# Nanobody substitutions against a DUF4806 domain-containing protein

The target was a DUF4806 domain-containing protein from Ignelater luminosus, possibly a single domain of it. The binder was a 126-residue nanobody (VHH), numbered sequentially along its chain.

Target sequence: MKTKRLSTIGGSSVRNTTMNMLKYLLTNQVAMKFNWSGKDKKPFKKTKMCCAIIDAVKLPYGTSGPHTSYLSDKVIKESIQDWLKLAKSRYTYNLKKDT

Starting nanobody: QVQLQESGGGLVQAGGSLRLSCAASGSILEFFSAGWYRQAPGKEREFVAGISVSGSTKYADSVKGRFTISRDNAKNTVYLQMNSLKPEDTAVYYCAVDLGGDPDEFVVSEGEADYWGQGTQVTVSS

The predicted pose of the binder on its target:
């Protein structure tokens, strides 16, 4: 399972860690095809990748209480939503596919 | 970036067998549905076999019973075992992967994919 390897990516916060994992796993071109719920796009929440990211981000905090886990889940979800929402903007900014 | 590399193609006599491999770099194939397509000269690319994220498989009628798709997540590789090969199986075979939404869906089978390989030639002589 790749969850343990994903959990080593790290970051300065739950949000930053989540976004670093997304950046590692997806190109902007593929990410543009998704949003969280799948309204008019592919539903990222249903993918195995989404489950793996959530598990990997939470792994360092696995002994936290339910309230802490709930807050982490919300931050992870919002981070994914925000990152996917801006995928087209990142893609168009990187129009120069020379690199 | 994500690259898919097929191997295992070649020349084989009718009735023979080949095993194609599709190795990925720059991503984790475990998260993708995967499939094989083929394209003969002058023809449209056609679906051959697919495997969903959950492990369900789907085959084109023309290869059912002769071809088997599988994956090895530890090796980040998808395979196509091709038995009882016929001259009609002659084509360039392409590996394709799609993240999809639902793990049980065969999005790859609909002719569109997130990433494609470069292709490997399979030639079956009569």
């Amino acid at each position: 399972m790749k969850t343990k390897r994903l959990s080593t990516i790290g970051g300065s916060s739950v949000r930053n860690t989540t976004m670093n994992m997304l950046k590692y796993l997806l190109t902007n071109q593929v990410a543009m095809k998704f949003n969280w719920s799948g309204k008019d796009k592919k539903p990222f929440k249903k993918t195995k990748m989404c489950c793996a990211i959530i598990d990997a981000v939470k792994l360092p905090y696995g002994t936290s209480g339910p309230h802490t886990s709930y807050l982490s889940d919300k931050v992870i979800k919002e981070s994914i939503q925000d990152w996917l929402k801006l995928a087209k903007s990142r893609y168009t900014y990187n129009l120069k596919k020379d690199t | 970036q994500v690259q898919l590399q097929e191997s295992g193609g070649g020349l084989v006599q009718a009735g023979g067998s080949l095993r194609l491999s599709c190795a990925a770099s720059g991503s984790i194939l475990e998260f993708f549905s995967a499939g094989w397509y083929r394209q003969a000269p002058g023809k449209e690319r056609e679906f051959v076999a697919g495997i969903s994220v959950s492990g369900s498989t789907k085959y084109a009628d023309s290869v059912k019973g002769r071809f088997t798709i599988s994956r090895d997540n530890a090796k980040n590789t998808v395979y196509l075992q091709m038995n009882s090969l016929k001259p009609e199986d002659t084509a360039v075979y392409y590996c394709a992967v799609d993240l999809g939404g639902d793990p049980d869906e065969f999005v790859v089978s609909e002719g569109e994919a997130d990433y494609w390989g470069q292709g490997t030639q399979v030639t079956v002589s009569s």

The site combined helical target residues, including L25, V30, K33, K48, M49 and A52, with loop residues such as T27, F34, K42 and T47. It offered both nonpolar surface and positively charged lysines.

All structures and outcomes here were computed, so every statement about binding is a prediction from a modelled interface and not a measurement. Each mutant was built on the best design so far, the incumbent, and compared with it.

## V53P

With V53P engineered into the starting binder, the target was predicted to find it a much looser partner. In CDR2, the binder's V53 had rested against target K48, whereas the mutant could not be placed reliably on the target. Proline restricts the backbone and removes its amide hydrogen, which may have disturbed the loop in this background. The starting design remained the incumbent.

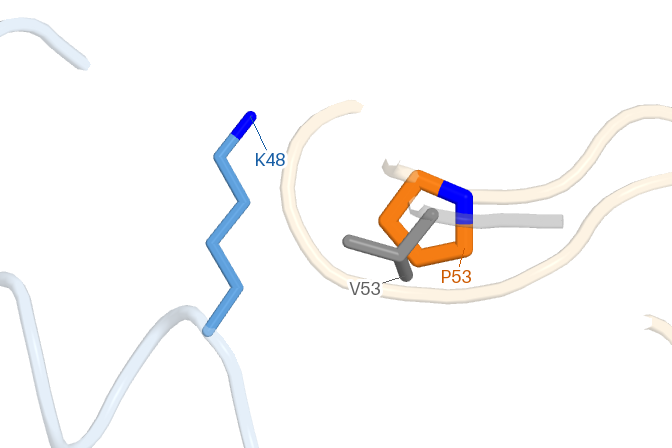
V53P is shown near target K48, with the old side chain in gray, the new one in orange and target residues in blue. Each close-up shows one of several predicted models, with close polar atoms joined by dashes; a bond that most other predictions lack is treated as absent in the text.

## F31Y and G100D

The pair F31Y and G100D was computed to be strongly unfavorable for binding. The binder's F31, in CDR1, had nestled among target L25, K48, M49 and A52, while G100 in CDR3 had grazed target F34, K42 and T47. No dependable complex emerged for the mutant. A hydroxyl in a nonpolar patch or a carboxylate at a close-fitting turn could each be costly, but their effects were not separated. Neither was kept.

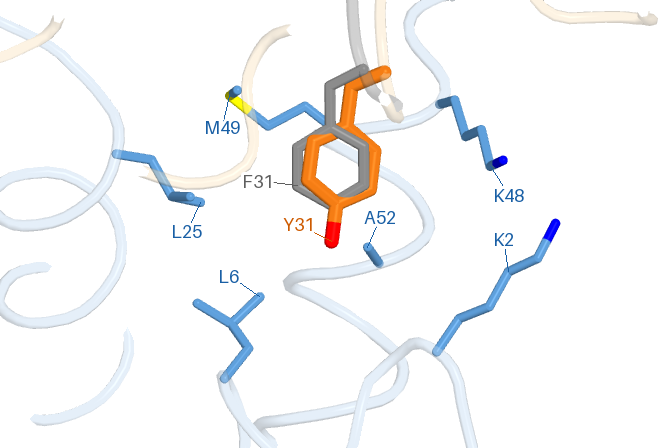
F31Y is shown with target K2, L6, L25, K48, M49 and A52.

## L99D

Predicted affinity for the L99D mutant fell steeply. The binder's L99, in CDR3, had lain against target F34 and M49, and with aspartate the model found no convincing binding arrangement. Placing a short, charged side chain between these nonpolar groups probably sacrificed hydrophobic contact and imposed a cost for shedding water. Leucine stayed.

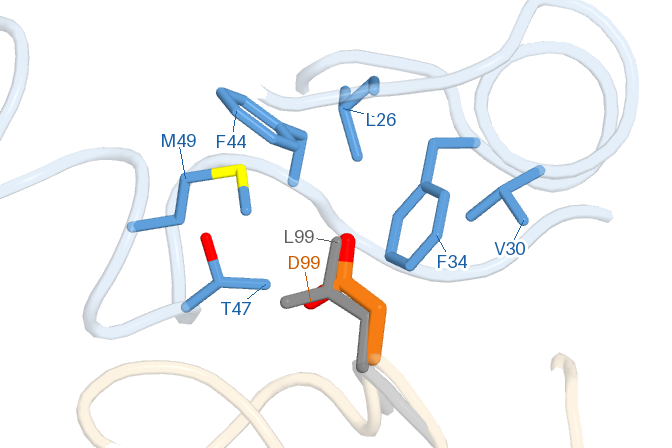
L99D, with the mutant laid onto the earlier design's pose, is shown with target L26, V30, F34, F44, T47 and M49.

## L99W

In the L99W mutant, the binder's modelled hold on the target was far weaker. Tryptophan kept the position hydrophobic, yet no reliable pose replaced the one in which leucine met target F34 and M49. Together with the aspartate result, this suggested that the space needed a side chain of suitable size and shape as well as a nonpolar one. The incumbent was unchanged.

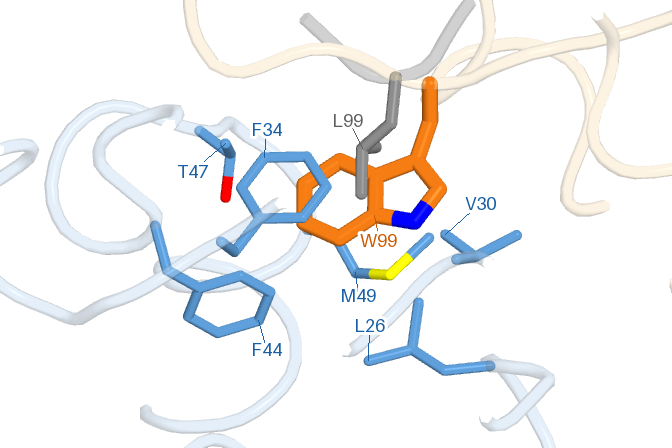
L99W is shown with target L26, V30, F34, F44, T47 and M49.

## G100P

The G100P mutant was predicted to bind more avidly than the incumbent. The binder's G100 had brushed target F34, K42 and T47, and proline only skimmed K42 and T47. Elsewhere, binder L99 gained contact with target V30, and binder S27 formed a backbone-to-backbone hydrogen bond with target M1. Binder I28 left target L25, and binder D114 lost its salt bridge to target K42.

Since proline itself touched so little, it may have helped by stiffening CDR3 in a shape that seated L99 well. G100P was carried forward.

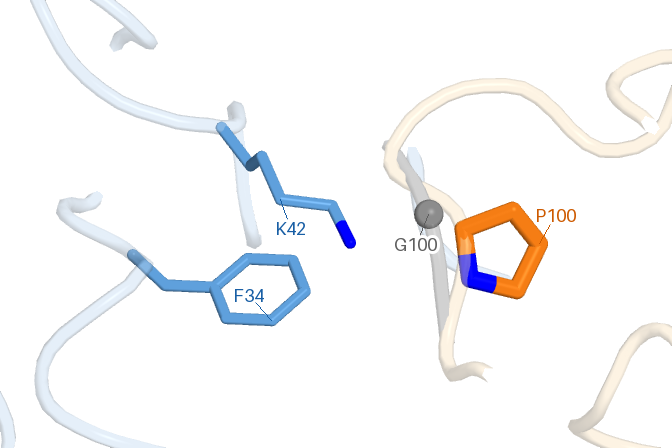
G100P is shown with target F34 and K42.

## G111D

Given G111D, the binder was expected to be about as tight a partner as before. Neither glycine nor aspartate at this CDR3 position made lasting contact with the target. The added negative charge apparently had no target lysine close enough to pair with, and it was not kept.

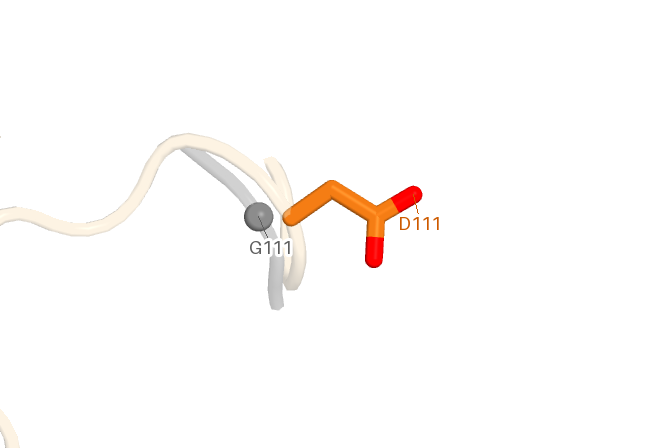
G111D is shown, with no target residue close enough to be drawn.

## V53P

V53P, now tested alongside P100, was computed to be roughly neutral for binding. The binder's V53 only grazed target K48 in this incumbent, and proline did the same. Binder I28 regained target L25, while binder S27 lost its backbone hydrogen bond to target M1.

The contrast with the starting design showed that the predicted effect of this proline depended on the rest of the binder, though the contacts did not establish why. The incumbent kept V53.

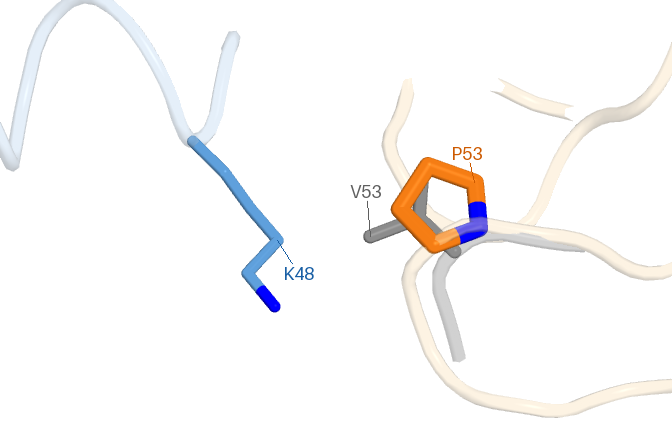
V53P is shown with target K48.

## L99I and G101R

With L99I and G101R together, predicted affinity dropped sharply. The binder's L99 had contacted target V30, F34 and M49 and hydrogen-bonded through its backbone to target K42. Binder G101 had lain lightly along target F34, K42, P43, K46 and T47. The mutant could not be docked with any certainty.

Isoleucine branches closer to the backbone than leucine, and arginine brings bulk and positive charge to a lysine-rich surface. Either could have been responsible, and both were discarded.

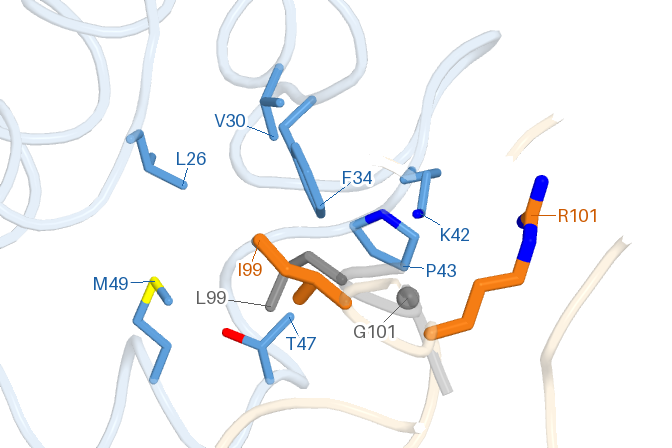
L99I and G101R are shown with target L26, V30, F34, K42, P43, T47 and M49.

## V107L and E110P

In the mutant carrying V107L and E110P, the binder's predicted hold was stronger. Neither CDR3 position touched the target consistently before or after, so the contacts did not explain the gain. An effect on the shape or flexibility of the long loop was possible, but neither substitution could be credited alone. Both joined G100P in the incumbent.

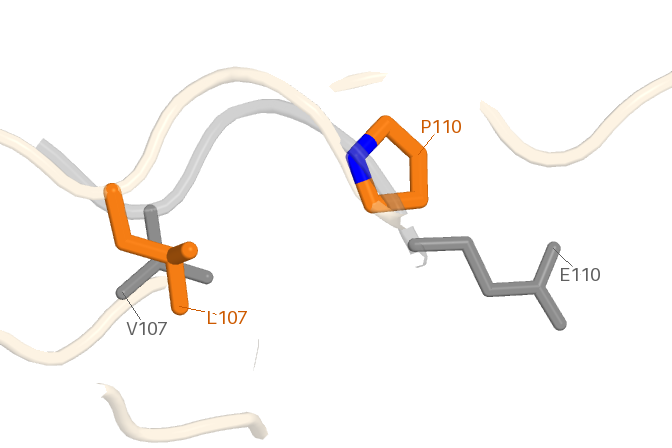
V107L and E110P are shown, with no target residue near enough to be drawn.

## V53P and E112D

The mutant combining V53P and E112D was predicted to bind less avidly than the incumbent. Binder residue 53 went from firm to marginal contact with target K48, and shortening E112 in CDR3 ended its faint contact with target K33.

In CDR1, binder S27 gained a hydrogen bond to the backbone of target L25, and I28 settled against target L6 and L25, while E30 lost its hydrogen bond to the backbone of target M1. Looser contact with the lysines may have outweighed the gains, although the loss could not be assigned to one substitution. The pair was dropped.

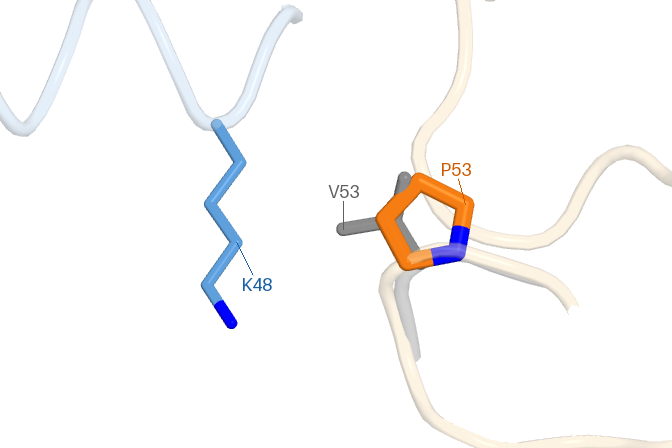
V53P is shown with target K48.

## F31M

With F31M built in, the target was predicted to find the binder a far looser partner. In this incumbent the binder's F31 had pressed against target K48, M49 and A52, but methionine reached only M49. A flexible, narrow side chain apparently could not replace the broad ring across this helical surface. As a single substitution, it gave the clearest evidence for the value of F31, which stayed.

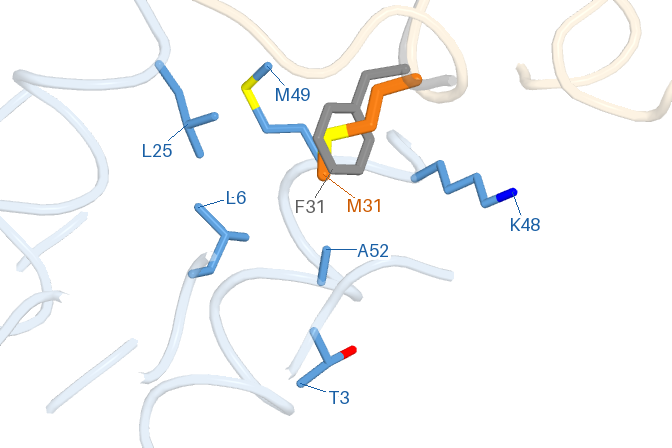
F31M is shown with target T3, L6, L25, K48, M49 and A52.

## G101Q and P103Q

The CDR3 pair G101Q and P103Q was modelled as highly unfavorable for binding. The binder's G101 had skimmed target F34, K42, P43, K46 and T47, whereas glutamine leaned on P43. Binder P103 had grazed target K46 and K48, and its replacement grazed only K48. Binder F32 gained target M49, but V53 lost target K48.

A side chain at 101 may have held the loop away from the target, or losing proline may have loosened it. The two causes could not be distinguished, and neither substitution was retained.

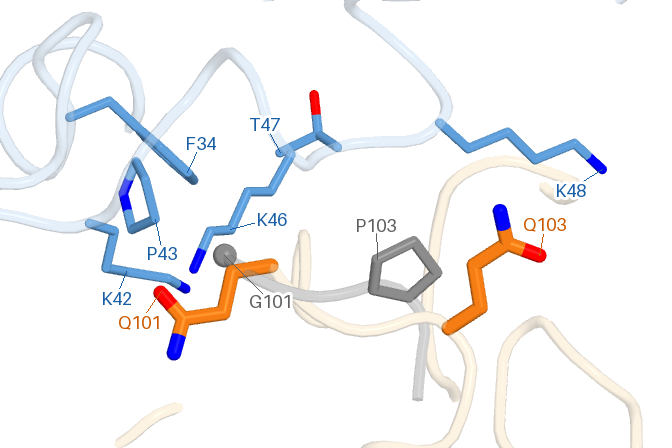
G101Q and P103Q are shown with target F34, K42, P43, K46, T47 and K48.

## D98G

Predicted affinity for the D98G mutant stayed about the same. Glycine removed the salt bridge between the binder's D98, in CDR3, and target K42, and made no stable contact of its own. Binder Y115 also stopped resting against target T27. The salt bridge apparently contributed little overall, perhaps because pairing charges costs them favorable contact with water. The incumbent kept D98.

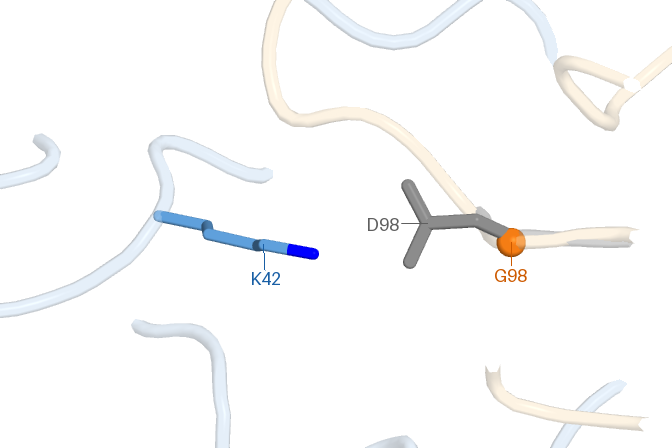
D98G is shown with target K42.

## S27L

In the S27L mutant, the binder's computed hold on the target was stronger. The binder's S27, in CDR1, had only brushed target R5, and leucine made no persistent target contact. Neighboring I28, however, regained target L25, and binder D114 formed a backbone hydrogen bond to target Q29. Binder E30 lost its hydrogen bond to the backbone of target M1, and binder Y115 lost its packing against target T27.

The benefit therefore seemed indirect, possibly a shift in how CDR1 sat. S27L was carried forward.

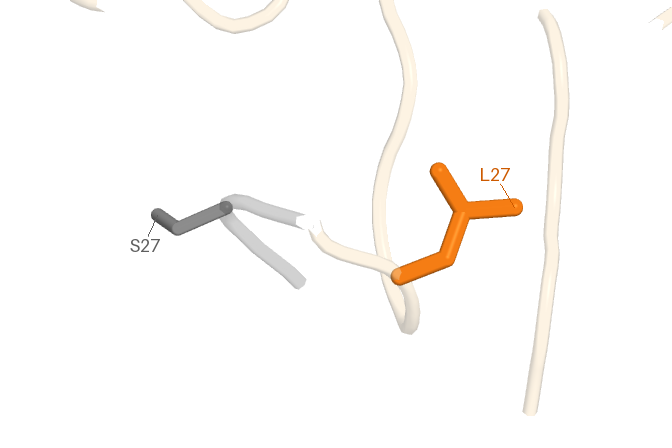
S27L is shown with the old binder laid onto the new pose and no target residue close enough to be drawn.

## A34S

The A34S mutant was expected to bind about as well as the incumbent. This CDR1 position had no sustained target contact as either alanine or serine. A small added hydroxyl away from the interface seemed to matter little, and alanine was retained.

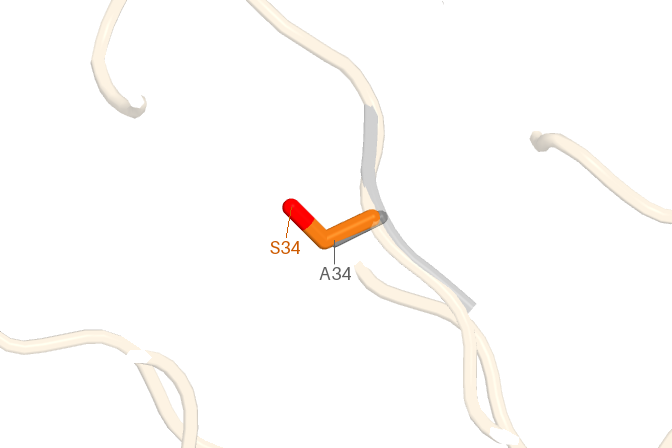
A34S is shown, with no target residue within drawing range.

## I28F and V53P

With I28F and V53P introduced, the binder was predicted to be an essentially unchanged partner. The binder's I28 had contacted target L25, and phenylalanine extended this to target M1 and Y24. Proline at 53 preserved contact with target K48.

Binder E30 lost its salt bridge and packing with target K48, instead hydrogen-bonding to it through its own backbone. It also came to rest against target M1 and hydrogen-bonded to that residue's backbone. Gains and losses may have cancelled, and the pair was not adopted.

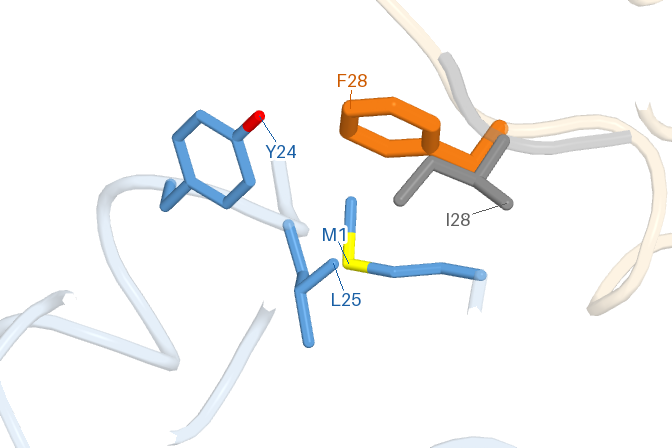
I28F is shown with target M1, Y24 and L25.

## L99D

L99D, repeated on the current incumbent, was computed to be severely unfavorable for binding. The binder's L99 had contacted target V30, F34 and M49, with a backbone hydrogen bond to target K42. Aspartate again left no trustworthy pose. The accumulated substitutions did not compensate, and even the nearby lysine apparently could not make a charge acceptable in this nonpolar patch. Leucine was kept.

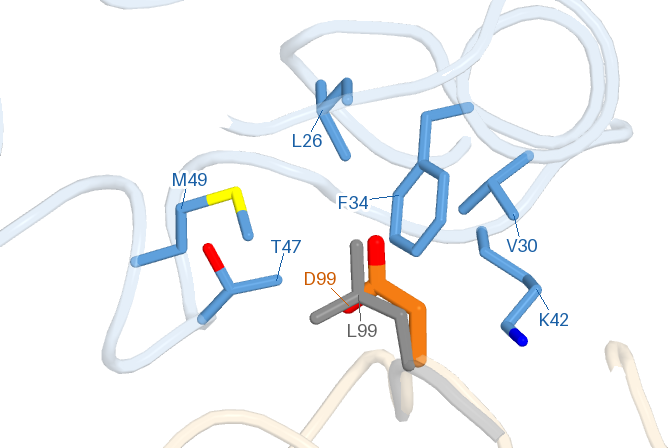
L99D, with the mutant laid onto the earlier design's pose, is shown with target L26, V30, F34, K42, T47 and M49.

## The resulting design and the target's preferences

The best design carried S27L, G100P, V107L and E110P. It was predicted to bind far better than the starting nanobody, with a confidently modelled interface.

Final sequence: QVQLQESGGGLVQAGGSLRLSCAASGLILEFFSAGWYRQAPGKEREFVAGISVSGSTKYADSVKGRFTISRDNAKNTVYLQMNSLKPEDTAVYYCAVDLPGDPDEFLVSPGEADYWGQGTQVTVSS

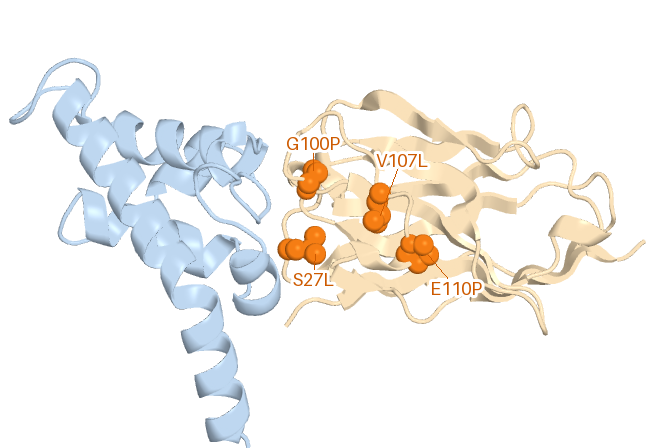
The whole final complex is shown with the target in pale blue, the binder in pale orange and the side chains that differ from the start as orange spheres.

The predictions favored two hydrophobic anchors on the binder: phenylalanine at 31, spanning target L25, K48, M49 and A52, and leucine at 99, against target V30, F34 and M49. Binder I28 and V53 added nonpolar contact with target L25 and K48.

Around these anchors, binder E30 paired with target K48, D114 with K33 and D98 with K42, although the last pairing appeared dispensable. Binder D114 and Y115 also lay against target V30 and hydrogen-bonded to target Q29 and T27, respectively. These two positions were never varied.

The predicted gains came from residues that touched the target little or not at all: P100, L27, and L107 with P110. Their likely role was to shape the loops that present the anchors.

The predictions argued against charge or a bulky ring at binder position 99 and against methionine at 31. They also suggested keeping glycine at 101, though its replacements were only tested in pairs. Proline at 53 was never part of an improvement and was risky in some backgrounds.